Student: Which surface of the target, a DUF2087 domain-containing protein from Proteinivorax, does this nanobody cover?

The target sequence is MNEIFETTQAQQEKIIKNYFEENEKLKLKQMPAKQKRKAVILKRIAEEFNPDSKYTEKEVNDLIENIYPDYVTIRRYLIEFGFMERTKDGSKYWIKR

The starting nanobody is QVQLVESGGGLVQVGGSLRLSCVVSGSISSVNNMGWYRQAPGKRREMVADIRGTGNIFYAGSVKGRFTISRDNAKKTSYLQMNNVKPEDTGVYYCRLGIGFEYWGQGTQVTVSS

Computed backbone of the complex, before any changes:
Amino acid sequence: MNEIFETTQAQQEKIIKNYFEENEKLKLKQMPAKQKRKAVILKRIAEEFNPDSKYTEKEVNDLIENIYPDYVTIRRYLIEFGFMERTKDGSKYWIKR
Amino acid sequence: QVQLVESGGGLVQVGGSLRLSCVVSGSISSVNNMGWYRQAPGKRREMVADIRGTGNIFYAGSVKGRFTISRDNAKKTSYLQMNNVKPEDTGVYYCRLGIGFEYWGQGTQVTVSS
């Protein structure tokens, strides 16, 4: 990624406020089209996971589904953007340090 | 401008109870990751309890069963109920807010005495 996709803390807070619902639990309204905004949204979703734990794919799906119905797309993005890692067979997922 | 203000710290006897509160002010989402960390003199800051935006709660092993974290989203407040406190619970307790970045309060002292 080049430096034009870096965001300030203030920019990230604004994106999060705009894309997540104001309710009792974390819910994403829609996935943004721009990669910079995707990265911010995905970073926020990744923070819901315990960095000291390993998860099965079902556990990842269930957690993401509470936030956004298309959990397959979000799970794929978390890997592609480098927020999570997984085993080759997909048996375990974890937050990348 | 986000500010976190802790309250409820003080002196408590071994086996006693204390309730910490953290109020968040500022123009931010009301659904955030909120937590409590503590630091004893000469030690690293450690997680005590954390509640995620999804509602998941994590506790340090040393406090599980004795401490309870809760929150009131309408008041933008988190609470740490400390029961059956031990000398090793002494330290500065910091409120943490996670919304893509970490915000920290200034800390409130908890001292457990005999």

Tutor: It covers a largely polar, charged surface of helices and loops, including target Gln9 to Lys17, Asn23 to Leu26 and Lys43 to Asn50. Numbering runs sequentially along each chain, with no antibody scheme. Every structure and binding effect here is a computed estimate, not a measurement.

Student: All the substitutions are in the binder, beginning with N33S. In CDR1, Asn33 hydrogen-bonds to target Arg44, Glu48 and the Glu47 backbone. How does this design stack up against the incumbent, our starting nanobody?

Tutor: Predicted binding is roughly level, so the incumbent stays. Serine only grazes target Arg44, and the binder's Asn73 and Gly100 each lose a hydrogen bond. The contacts don't explain the tie, but asparagine's bonds appear dispensable.

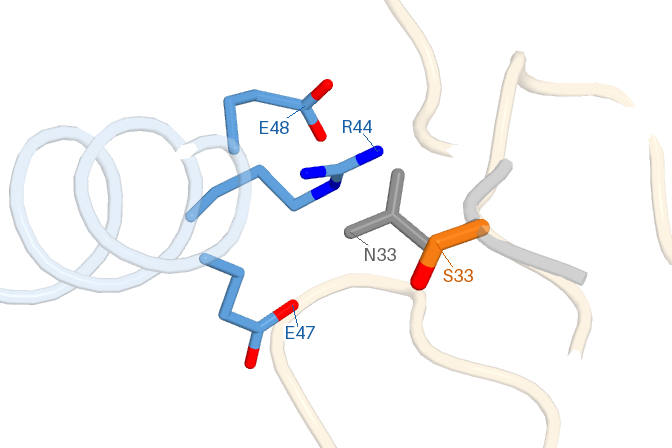
N33S beside target Arg44, Glu47 and Glu48, with the old side chain gray, the new one orange and target residues blue. In every panel, a dashed line is a polar contact in that particular model; the description keeps to bonds found in a majority of the models.

Student: N33D gives that same hydrogen-bonding position an acid. Does the binder attach better?

Tutor: No, it is predicted to attach less well, and no reliable pose emerges. Since serine is tolerated, the likely trouble is negative charge near target Glu47 and Glu48.

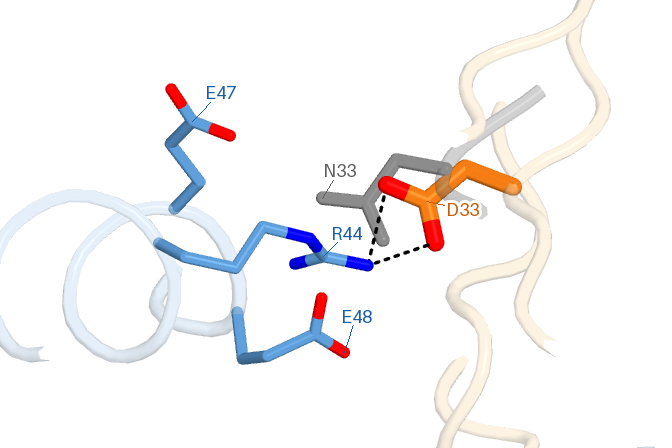
N33D with target Arg44, Glu47 and Glu48.

Student: Next is N32Y+N33L+R52S. Besides Asn33, it replaces Asn32, which brushes target Arg44, and CDR2's Arg52, which bonds to the target's Glu47 backbone and rests against Glu48. Is this a gain-of-binding design?

Tutor: No, the predicted loss is large, and the placement is uncertain. Removing two polar partners of an acidic patch may hurt, but no single substitution can be blamed.

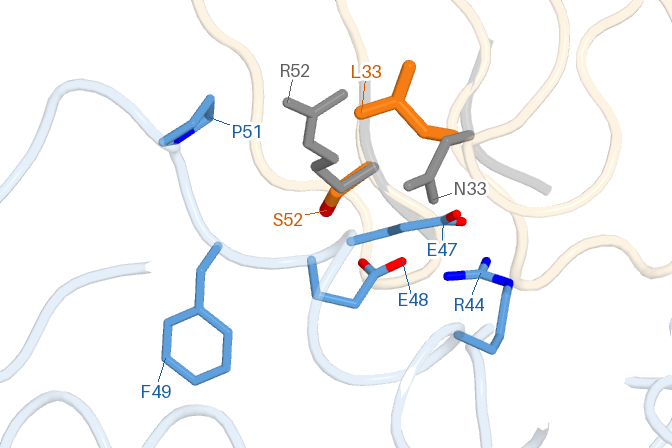
N33L and R52S overlaid on the earlier pose, near target Arg44, Glu47 and Glu48.

Student: In I28T+R52G+F101Y, Arg52 changes along with Ile28, which skims target Lys17, and CDR3's Phe101, which lies against target Gln9 and Gln12. Does complementarity improve?

Tutor: No, modelled binding worsens greatly, without a dependable pose. Glycine gives up the long, positive side chain beside the target's glutamates, though the other substitutions may contribute.

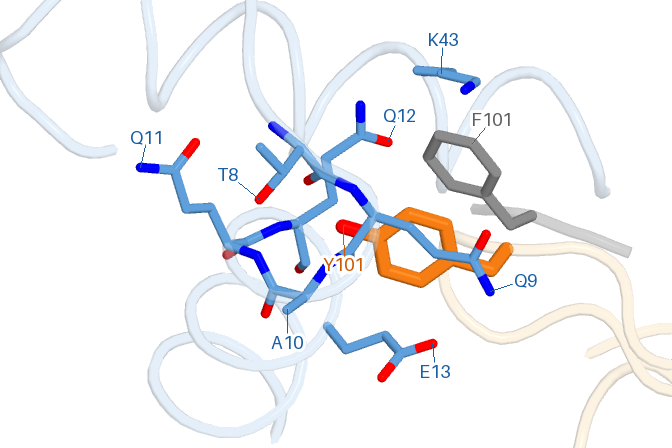
F101Y overlaid on the earlier pose, near target Gln9, Gln12 and Glu13.

Student: Would G53S+F101I+Y103F outcompete the incumbent? Gly53 makes backbone hydrogen bonds to target Leu26 and Glu48, Phe101 covers the two glutamines, and Tyr103 bonds to target Gln9 and Glu13.

Tutor: No, it is predicted to lose, and its position is unresolved. Serine might crowd a close backbone contact, isoleucine lacks a flat ring, and phenylalanine lacks tyrosine's hydroxyl. These effects can't be separated.

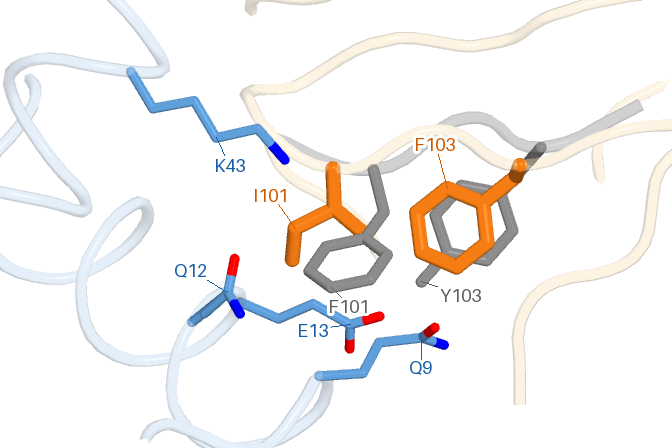
F101I and Y103F with target Gln9, Gln12 and Glu13.

Student: S27D+N33A+Y103K changes Ser27, just within reach of target Lys17, and the hydrogen-bonding Asn33 and Tyr103. Would you expect a looser hold?

Tutor: Yes, the predicted hold is far looser, with no trustworthy pose. Losing polar bonds at two sites could be responsible, as could the new charges.

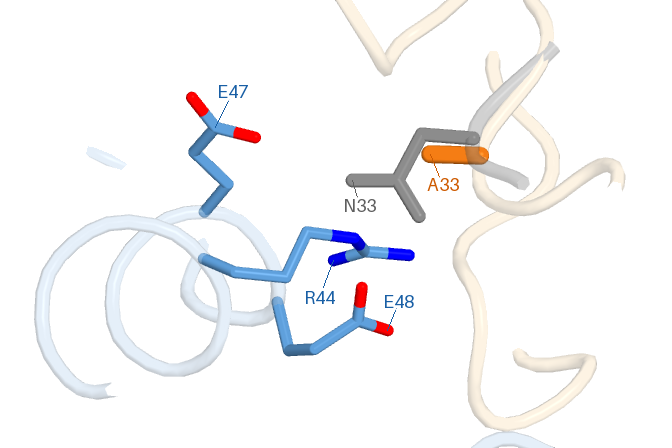
N33A overlaid on the earlier pose, near target Arg44, Glu47 and Glu48.

Student: Y103N alone replaces the tyrosine bonded to target Gln9 and Glu13. How does it compare with the incumbent?

Tutor: It falls behind in predicted binding and has no settled pose. Asparagine can form hydrogen bonds, but probably cannot supply tyrosine's reach or ring surface.

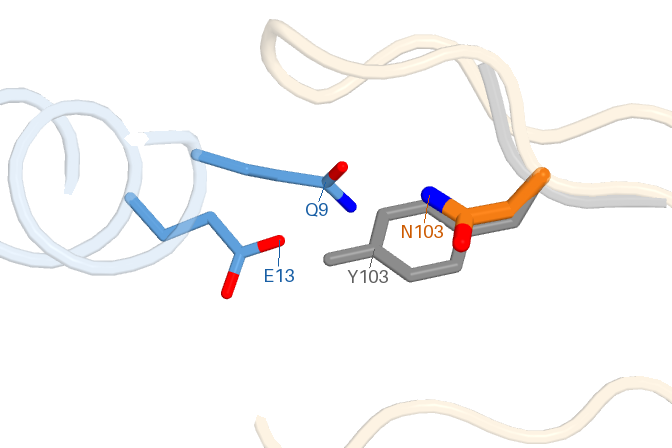
Y103N overlaid on the earlier pose, near target Gln9 and Glu13.

Student: R52K swaps the arginine at the target's Glu47 backbone and Glu48 for another base. Does the binder attach better?

Tutor: Yes, far better in the prediction, and this becomes the incumbent. Lys52 keeps the backbone bond and lies against both glutamates, although binder Asn73 and Gly100 each lose a hydrogen bond. A slimmer positive side chain may fit better here, but the contacts hardly explain so large a gain.

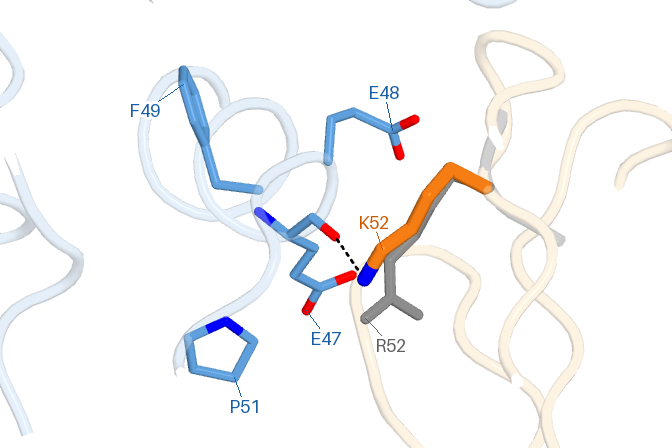
R52K with target Glu47, Glu48 and Phe49.

Student: With Lys52 in place, consider G100L in CDR3, where the glycine's backbone bonds to target Lys43. Does it gain binding?

Tutor: No, it is predicted to lose binding. Leucine keeps that bond and adds packing against target Gln12, Ile16, Lys43 and Arg44, so the contacts don't account for the loss. Perhaps the loop, as it stands, needs glycine's flexibility.

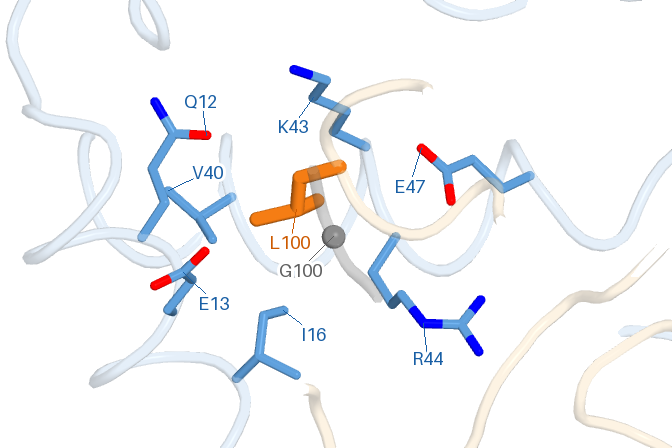
G100L with target Gln12, Ile16, Lys43 and Arg44.

Student: G53N+R96Y+F101S changes Gly53, bonded to target Leu26 and Glu48, Arg96, with no consistent target contact, and Phe101, now resting on target Gln9. Does the fit improve?

Tutor: No, computed binding is much worse, and no pose is convincing. Crowding at binder position 53 or losing the ring at 101 are plausible causes, but neither is isolated.

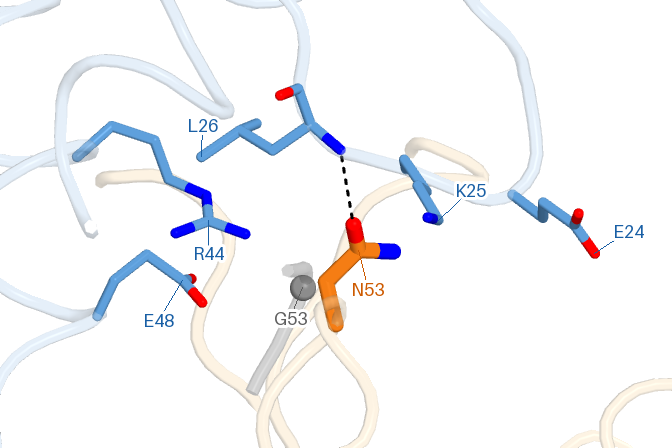
G53N with target Lys25, Leu26 and Glu48.

Student: G100S puts a small side chain on the glycine bonded to target Lys43. Would it outcompete the incumbent?

Tutor: No, it would be expected to lose. Serine keeps the bond and touches target Gln12, while binder Arg96 gains a salt bridge to target Glu47. Again, added contacts bring no benefit, suggesting this version of the loop prefers glycine.

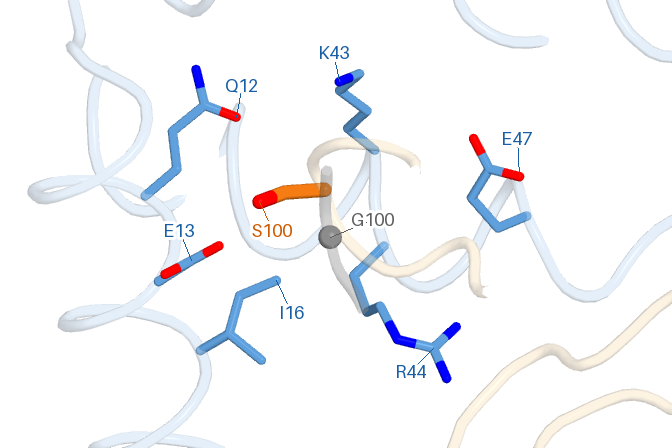
G100S with target Gln12 and Lys43.

Student: Now S30G+V31A+G98L. Ser30 at this point only brushes target Glu22 and Asn23, Val31 lies along target Asn23 to Leu26, and Gly98 grazes target Arg44. Does the hold loosen?

Tutor: No, it is predicted to tighten, and all three substitutions join Lys52 in the incumbent. Gly30 stays peripheral. Ala31 packs against target Lys25 and Leu26 and makes a backbone bond with Asn23, while Leu98 leans on target Arg44 and Glu47. Binder Arg96 forms a salt bridge to target Glu47, and binder Ile99 bonds to target Arg44, though Gly100 loses its bond to target Lys43. A trimmer CDR1 and fuller CDR3 may seat better together, but the credit is shared.

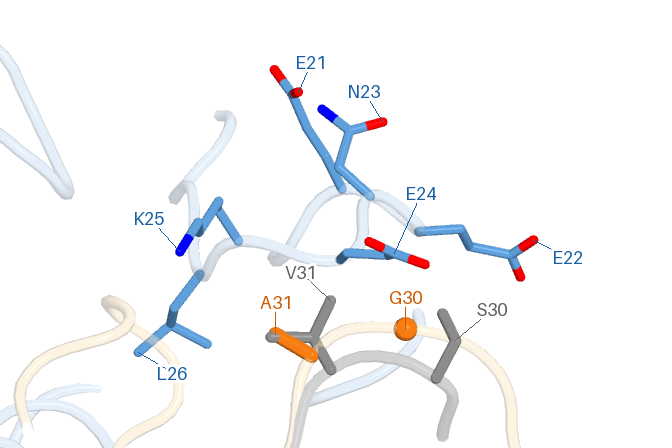
V31A and S30G with target Glu22, Asn23, Lys25 and Leu26.

Student: A31L enlarges the alanine touching target Asn23, Lys25 and Leu26. Where does that stand?

Tutor: Behind the incumbent in predicted binding. Leucine still meets target Lys25 and Leu26, but its backbone bonds to Arg44 instead of Asn23. Binder Lys52 and Gly100 gain bonds, while Arg96 loses its salt bridge and Leu98 and Ile99 lose their contacts with target Arg44. The extra bulk may shift how the binder sits.

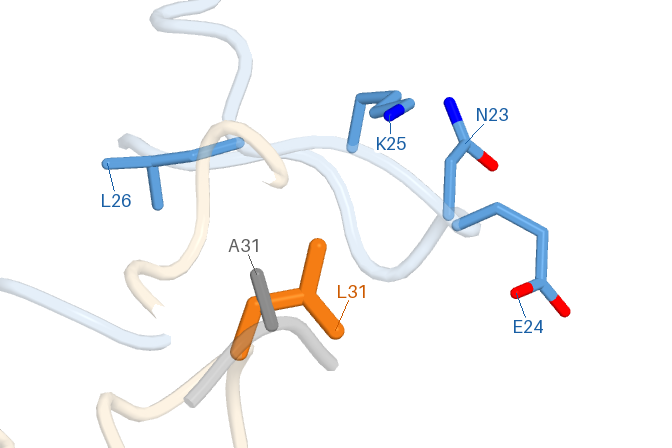
A31L with target Asn23, Lys25 and Leu26.

Student: What about S29Y+G30N+F58T? Ser29 and Gly30 skim the target loop around Glu22, and CDR2's Phe58 rests on target Asn50. Is attachment better?

Tutor: No, predicted attachment is much weaker, with no clear placement. Bulkier CDR1 residues or the missing aromatic ring could each be the cause.

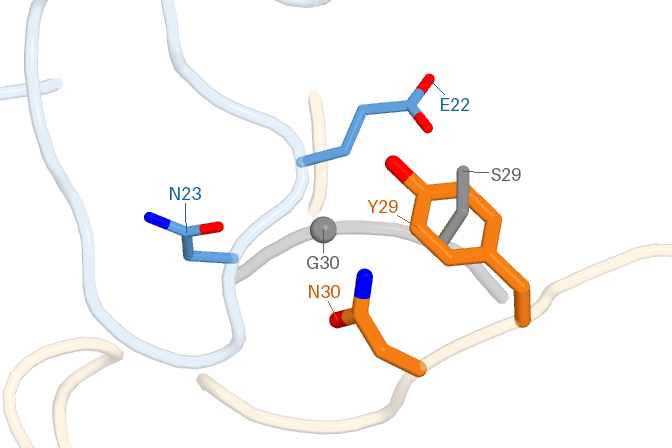
S29Y and G30N overlaid on the earlier pose, near target Glu22 and Asn23.

Student: G100L comes up on the present incumbent, where Gly100 makes only glancing contact with target Gln12, Glu13 and Ile16. Should it count as a gain?

Tutor: Yes, it gains predicted binding and is carried forward. Leu100 nestles among target Gln12, Ile16, Val40, Lys43 and Arg44, with backbone bonds to Lys43 and Glu47. Binder Phe101 regains target Gln12, and Ala31 bonds to target Arg44 instead of Asn23, while the Arg96 salt bridge and Leu98's contact with target Arg44 disappear. Leucine suits this greasy patch of isoleucine, valine and long side-chain stems. Since the same substitution hurt earlier, S30G+V31A+G98L presumably lets the loop use the patch, though which of the three matters is unknown.

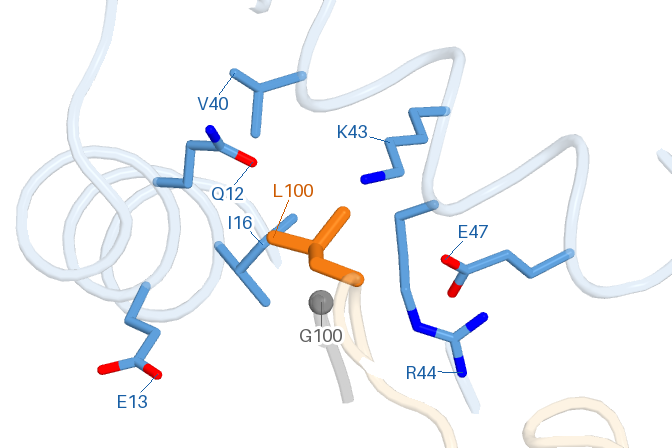
G100L, with the old binder laid onto the new pose, among target Gln12, Ile16, Val40, Lys43 and Arg44.

Student: G53K alters the glycine whose backbone bonds to target Leu26 and Glu48. Does complementarity improve?

Tutor: No, modelled binding worsens sharply. Lysine keeps the bond to target Glu48, bonds to the Asn23 backbone and lies along Glu24 to Leu26, but the backbone pairing with Leu26 is gone. Despite a few new contacts nearby, binder Ala31 loses target Leu26, and Leu100 loses target Val40 and its bond to Lys43. A side chain here probably pries apart a close fit, consistent with the earlier serine and asparagine designs.

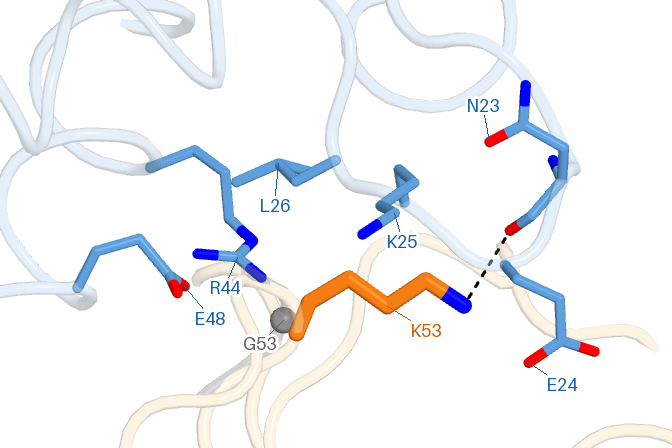
G53K with target Asn23, Glu24, Lys25, Leu26 and Glu48.

Student: F58K+L100R+Y103L replaces Phe58 on target Asn50, Leu100 in its patch, and Tyr103, bonded to target Gln9. Would it outcompete the incumbent?

Tutor: No, it is predicted to lose heavily, and its pose is doubtful. Arginine may be repelled by target Lys43 and Arg44, but two aromatic contacts go at the same time.

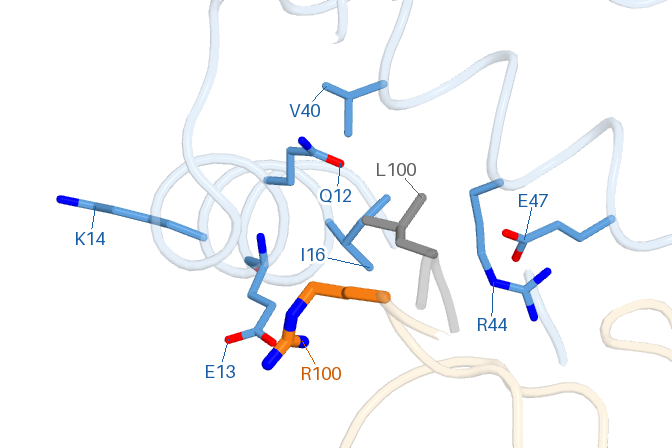
L100R overlaid on the earlier pose, near target Ile16, Val40 and Arg44.

Student: Which design is best overall?

Tutor: The one with S30G+V31A+R52K+G98L+G100L. Its predicted binding is far better than the start's, and its modelled interface is confident.

Its sequence is QVQLVESGGGLVQVGGSLRLSCVVSGSISGANNMGWYRQAPGKRREMVADIKGTGNIFYAGSVKGRFTISRDNAKKTSYLQMNNVKPEDTGVYYCRLLILFEYWGQGTQVTVSS

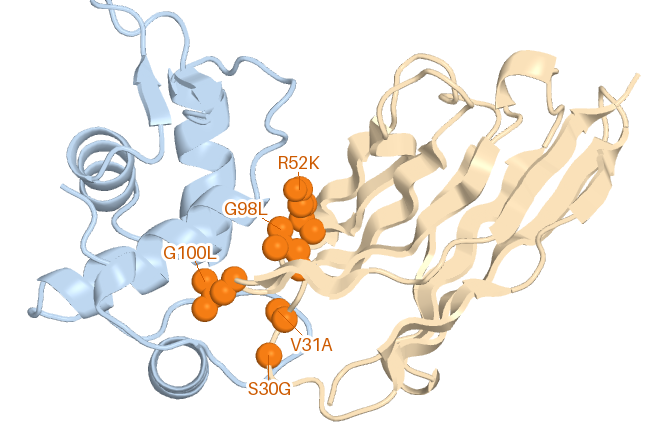
The final complex, with the target pale blue, the binder pale orange and side chains that differ from the start as orange spheres.

Student: So what does this target want from a binder?

Tutor: At target Glu47 and Glu48, the predictions favor lysine at binder position 52 and a neutral polar residue, asparagine or serine, at 33. They favor glycine at 53, pairing backbones with target Leu26, and alanine over leucine at 31. Binder Thr54, never varied, bonds to target Glu48 and touches Ile67.

In CDR3, they favor Leu100 against target Ile16 and Val40, but only in the design carrying Gly30, Ala31 and Leu98. Binder Tyr103 is worth keeping at target Gln9. So, probably, are Phe101 at target Gln9 and Gln12 and Phe58 at target Asn50, although neither is tested alone.

The predictions argue against an acid at binder position 33, bulk at 31 or 53, shortening 103, and assuming that more contacts always improve predicted binding.